Mutating a nanobody against a Sphaerochaeta DUF3788 domain-containing protein

The target, a DUF3788 domain-containing protein from Sphaerochaeta: MWHLMFSEDQAPSLNQMSEFVGSERKRWDHLNEYLQGTYHVTPSIEYSSCSAQPGWNVKYRKGGKSLCTLYPLKDSFIALVVVGPKNDEQVAFEMEAGLFSSSVSNTFAKAKPMSMGRWLMIEAVDDDVLEDIKHLISIRLAS

The starting nanobody, numbered sequentially rather than by an antibody scheme: EVQLVESGGGVVQPGGSLRLSCVASRIDVGLTDMAWYRQTPGNQRDWLATILFSGRTGYADSVKGRFTVSRDNAKNTVYLQMNSLRPEDTALYYCRDFNDGYWGQGTLVTVSS

All structures and binding outcomes here were predicted by a model, and none was measured in the laboratory.

1. Leu52→Ala, in the nanobody's CDR2, was predicted to diminish binding relative to the starting design. The leucine had rested against the target's Leu99, Glu131 and His135, and with alanine in its place the model found no convincing arrangement of the complex. A single methyl group probably could not fill the space between those residues. The starting sequence remained the working design.

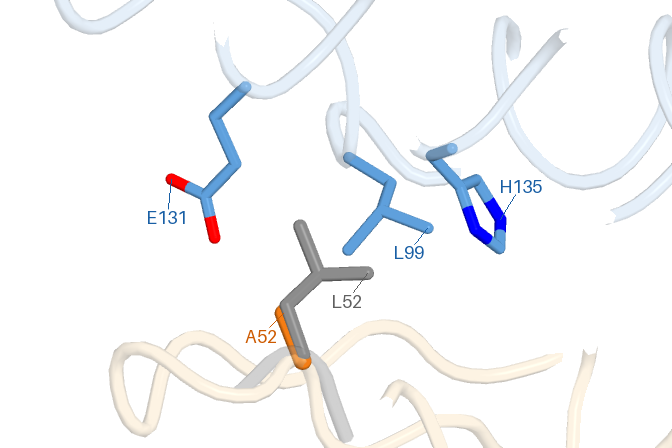
Leu52→Ala laid onto the earlier pose near the target's Leu99, Glu131 and His135, with the old side chain in gray, the new one in orange and target residues in blue. These views use one predicted model apiece and draw its polar contacts as dashes; the text counts only contacts that most of the models share.

2. Asn99→Lys, in CDR3, left predicted affinity essentially unchanged. The asparagine had only grazed the target's Thr38, Tyr39 and Leu141, whereas lysine settled against Thr38. Elsewhere, the binder's Arg56 gained a hydrogen bond to the target's Asp128 backbone and Ser54 moved against the target's Glu131, but that glutamate lost its salt bridge with Arg56, a hydrogen bond with Ser54 and its packing with Leu52. Gains and losses may have cancelled, and the mutation was not kept.

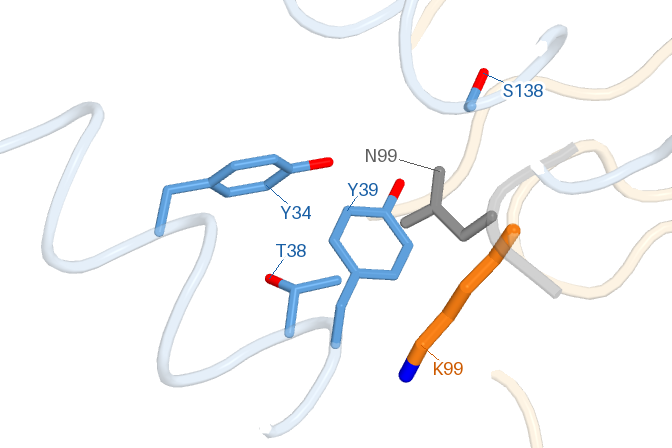
Asn99→Lys with the target's Tyr34, Thr38, Tyr39 and Ser138.

3. Leu52→Lys gave a poorer predicted binder and was set aside. The leucine's contacts with the target's Leu99, Glu131 and His135 gave way to an uncertain pose. Lysine might seem a natural partner for the nearby acids, but burying a charge is costly. Together with the alanine result, this suggested that the site needed nonpolar bulk.

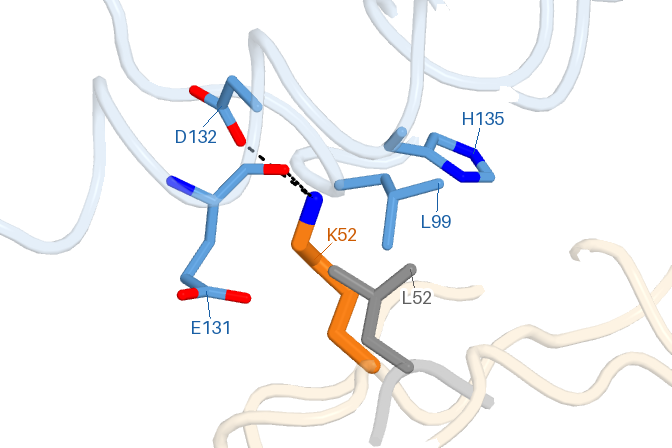
Leu52→Lys with the target's Leu99, Glu131, Asp132 and His135.

4. With Ser54→Asn, in CDR2, predicted binding stayed about level. Serine had hydrogen-bonded to the target's Glu131 through both backbone and side chain, and asparagine retained only the side-chain bond. The pose also shifted. The binder's Phe53 reached the target's His135 and Ser138, while Asp33 came near the like-charged Glu94. Framework residues Trp47 and Thr50 lost contacts with that glutamate, and Tyr37 lost its hydrogen bond to the target's Gln90. The rearrangement brought no net benefit, so serine stayed.

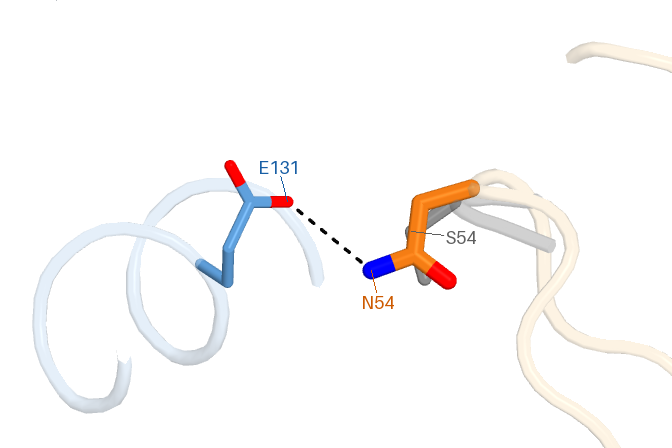
Ser54→Asn beside the target's Glu131, with the old binder laid onto the new pose.

5. Asn99→Ile was predicted to strengthen binding, and this candidate became the working design. Like the asparagine, isoleucine only brushed the target's Thr38 and Tyr39. The binder's Arg56 gained a hydrogen bond to the target's Asp128 backbone, as it had with lysine here, but this time nothing was lost around Glu131. A compact, nonpolar side chain may have suited this edge of the interface, although its own light contacts explained little.

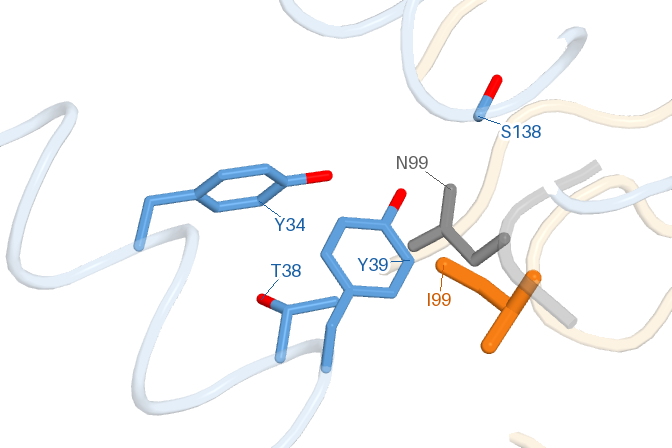
Asn99→Ile with the target's Tyr34, Thr38, Tyr39 and Ser138.

6. Predicted affinity decreased with Ser54→Gly, which was dropped. Glycine preserved the backbone hydrogen bond to the target's Glu131 but had no side chain to supply the other. Since asparagine had kept a side-chain bond and held its ground, a polar group able to donate to this carboxylate appeared to be what mattered.

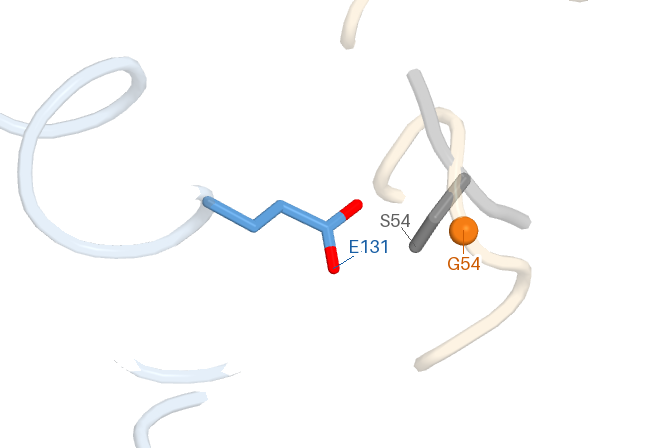
Ser54→Gly beside the target's Glu131.

7. Phe98→Asn, in CDR3, was computed to be highly unfavorable. In the working design, the aromatic ring lay against the target's Gln90, His135 and Ile139. With asparagine, the nanobody could no longer be placed reliably. A small polar amide was probably a poor substitute for the broad nonpolar face covering those residues, and phenylalanine was retained.

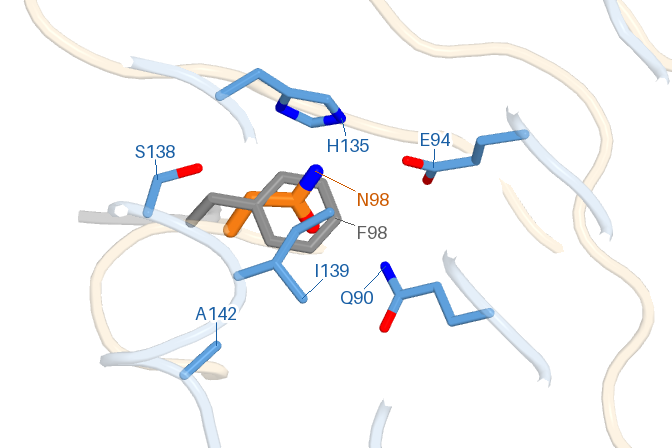
Phe98→Asn among target residues including Gln90, His135, Ser138 and Ile139.

8. Arg96→Met, at the base of CDR3, made no clear difference to predicted binding and was not adopted at this stage. Arginine had donated a hydrogen bond to the backbone of the target's Ala142, whereas methionine made no lasting contact with the target. That bond apparently contributed little on balance, perhaps because water could satisfy the same groups.

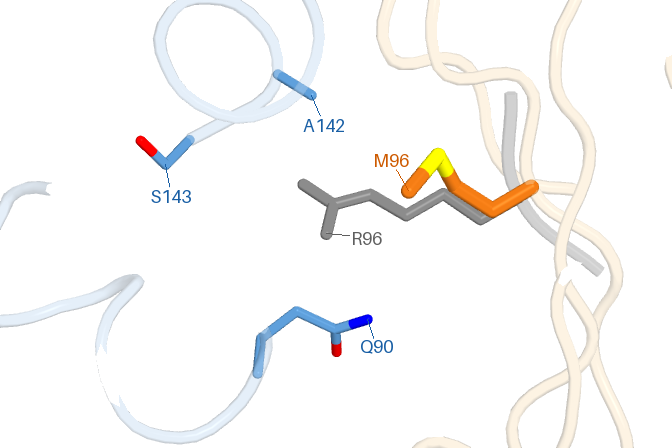
Arg96→Met with the target's Gln90, Ala142 and Ser143.

9. Gly58→Ala, in CDR2, produced a much poorer predicted binder and was discarded. The glycine had only skimmed the target's Ala97 and Leu99, yet adding a methyl group left the model without a dependable pose. There may have been no room for a side chain, or the backbone may have needed glycine's flexibility. Light contact did not mean that a position was free to change.

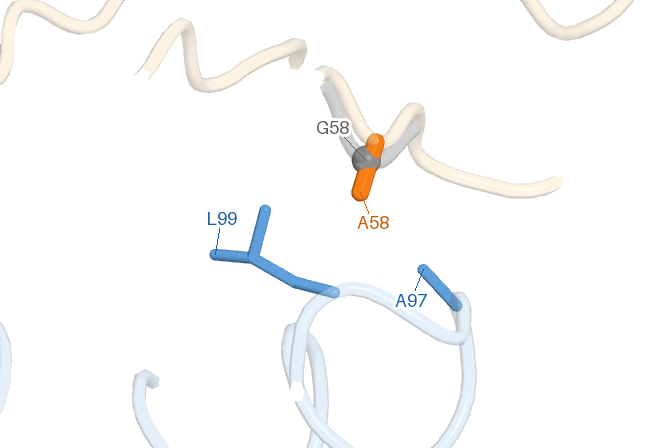
Gly58→Ala near the target's Ala97 and Leu99.

10. Asp100→Ser, in CDR3, was predicted to boost binding greatly, and it joined Ile99 in the working design. Neither aspartate nor serine held any steady contact with the target, so direct interactions did not account for the gain. In CDR2, Phe53 acquired a backbone hydrogen bond to the target's Glu131 and packing against Lys134. Removing a negative charge may have eased the approach to an acid-rich site, or serine may have altered the shape of CDR3.

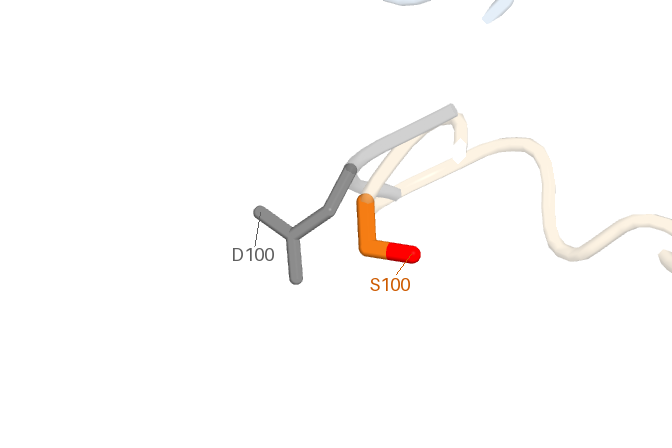
Asp100→Ser, with no target residue close enough to be drawn.

11. Gly101→Val, also in CDR3, sharply lowered predicted affinity and was rejected. Glycine had sat at the very limit of contact with the target's Ala142. Valine pressed against that residue, while the binder's Phe53 lost its contact with the target's Lys134. The added bulk may have strained the loop or nudged the whole nanobody, outweighing any benefit from the new packing.

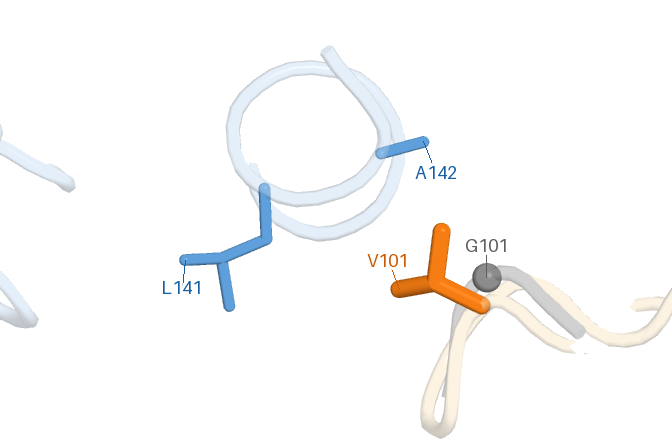
Gly101→Val beside the target's Leu141 and Ala142.

12. Gly101→Leu was predicted to weaken binding severely. Leucine also turned glycine's glancing contact with the target's Ala142 into a close one, and the binder's Phe53 again parted from the target's Lys134. Leucine branches farther from the backbone than valine, so the shared result pointed to bulk, or to the loss of glycine's flexibility, rather than to one awkward shape. Glycine stayed.

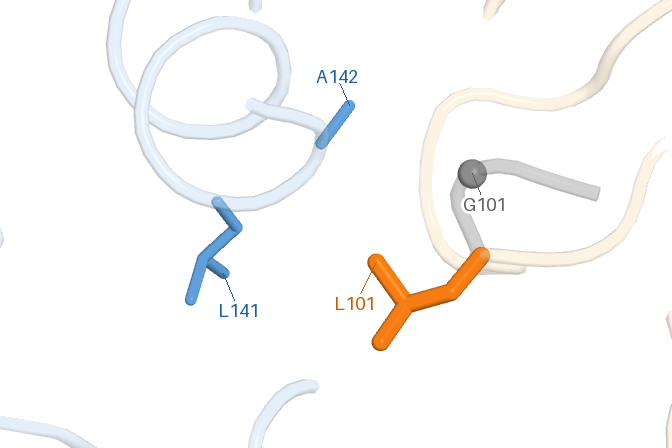
Gly101→Leu beside the target's Leu141 and Ala142.

13. Ile99→Phe made the candidate a far poorer predicted binder, and isoleucine was kept. By now the isoleucine sat snugly against the target's Thr38. Phenylalanine reached both Thr38 and Tyr39, but the backbone hydrogen bond from the binder's Phe53 to the target's Glu131 disappeared. As with lysine at this position, more contact in CDR3 came with a loss in CDR2, suggesting that a longer or larger side chain disturbed how the nanobody sat.

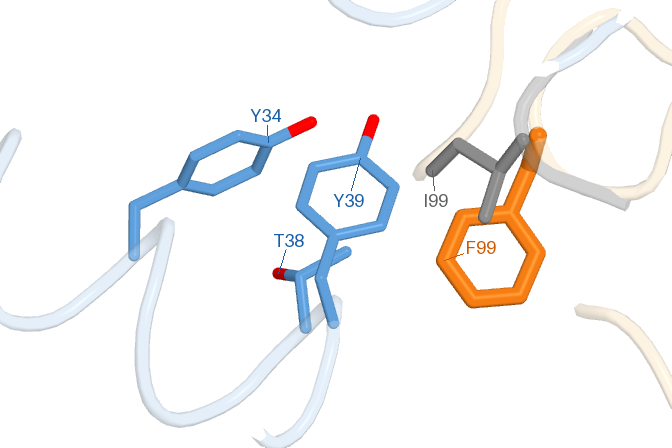
Ile99→Phe with the target's Tyr34, Thr38 and Tyr39.

14. Arg96→Met, now tried in the design carrying Ser100, was computed to be favorable and entered the working design. As before, arginine's hydrogen bond to the target's Ala142 backbone was lost and methionine formed no stable replacement, so the contacts did not explain the gain. The two backgrounds differed only at binder position 100. Arginine may have been useful for offsetting the charge of Asp100, and less so once that acid was gone.

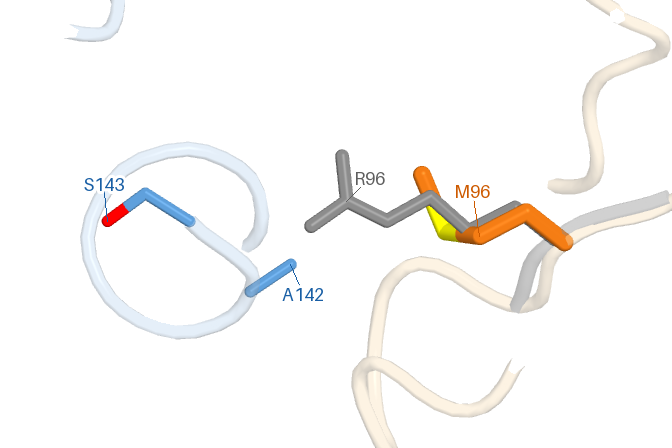
Arg96→Met with the target's Ala142 and Ser143.

15. Predicted affinity fell steeply with Arg56→Lys, in CDR2, and the mutation was not carried forward. Arginine had formed salt bridges with the target's Glu131 and Asp132 and hydrogen bonds to the backbones of its Leu99 and Asp128. The lysine candidate had no well-defined pose. Charge alone seemed insufficient: arginine's flat guanidinium group can engage several partners across a span that lysine's single amino group cannot cover.

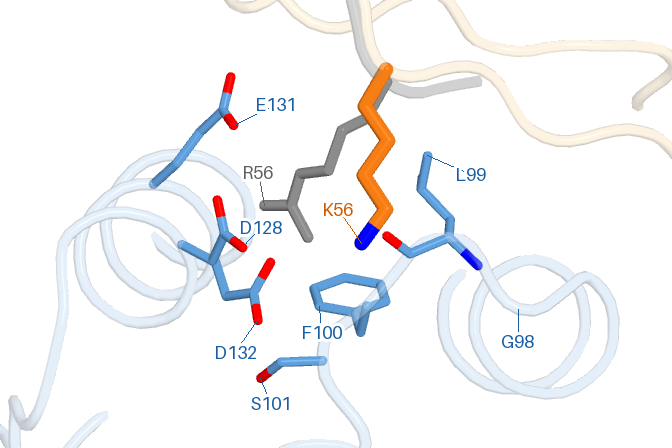
Arg56→Lys laid onto the earlier pose, among target residues including Leu99, Asp128, Glu131 and Asp132.

16. Phe53→His, in CDR2, was predicted to diminish binding substantially and was left out. Phenylalanine had made a backbone hydrogen bond to the target's Glu131, which histidine merely grazed. The binder's Leu52 and the Ser54 backbone also lost contacts with that glutamate. Asp33 moved away from its like charge and Phe98 gained contact with the target's Ser138, but these changes did not compensate. The phenyl ring may have helped hold CDR2 in position in a way that the smaller, more polar ring could not.

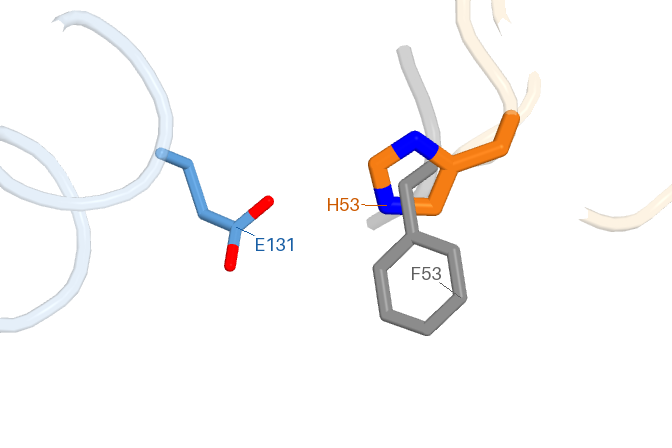
Phe53→His beside the target's Glu131.

The best design overall was candidate 14, which carried Arg96→Met + Asn99→Ile + Asp100→Ser. It was a far better predicted binder than the starting nanobody, and its interface was modelled with confidence.

Its sequence: EVQLVESGGGVVQPGGSLRLSCVASRIDVGLTDMAWYRQTPGNQRDWLATILFSGRTGYADSVKGRFTVSRDNAKNTVYLQMNSLRPEDTALYYCMDFISGYWGQGTLVTVSS

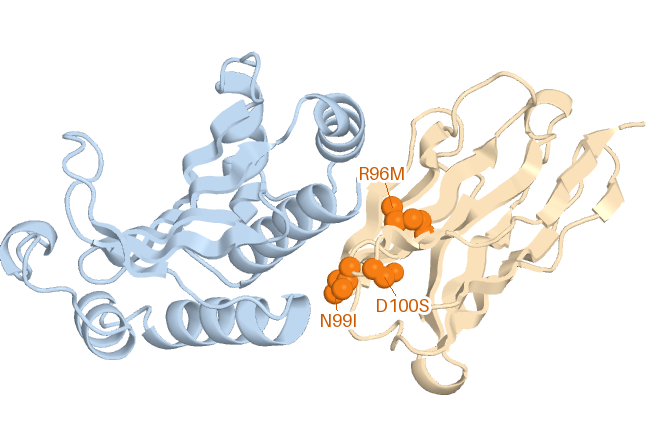
The whole final complex, with the target in pale blue, the nanobody in pale orange and the side chains that differ from the start as orange spheres.

Against this target, the predictions favored keeping CDR2 closely fitted around the target's Glu131. That meant arginine at binder position 56 to span the acids and backbone groups, a hydrogen-bonding side chain at 54, phenylalanine at 53, and nonpolar leucine at 52 against the target's Leu99 and His135. In CDR3, they favored the ring of Phe98 over the target's His135 and Ile139. The binder's Asp33, Tyr37, Trp47 and Thr50 completed the interface, between them contacting the target's His135 and the stretch from Gln90 to Leu99, but their preferences were not tested.

The predicted gains all came from the margin of the interface: a moderately sized nonpolar side chain at binder position 99, uncharged serine at 100 and, with that serine present, methionine at 96. The predictions argued against replacing Gly58 or Gly101 with something larger, shrinking or charging Leu52, making Phe53 or Phe98 smaller and polar, treating lysine as equivalent to Arg56, and adding CDR3 bulk at the expense of CDR2's hold on the target's Glu131.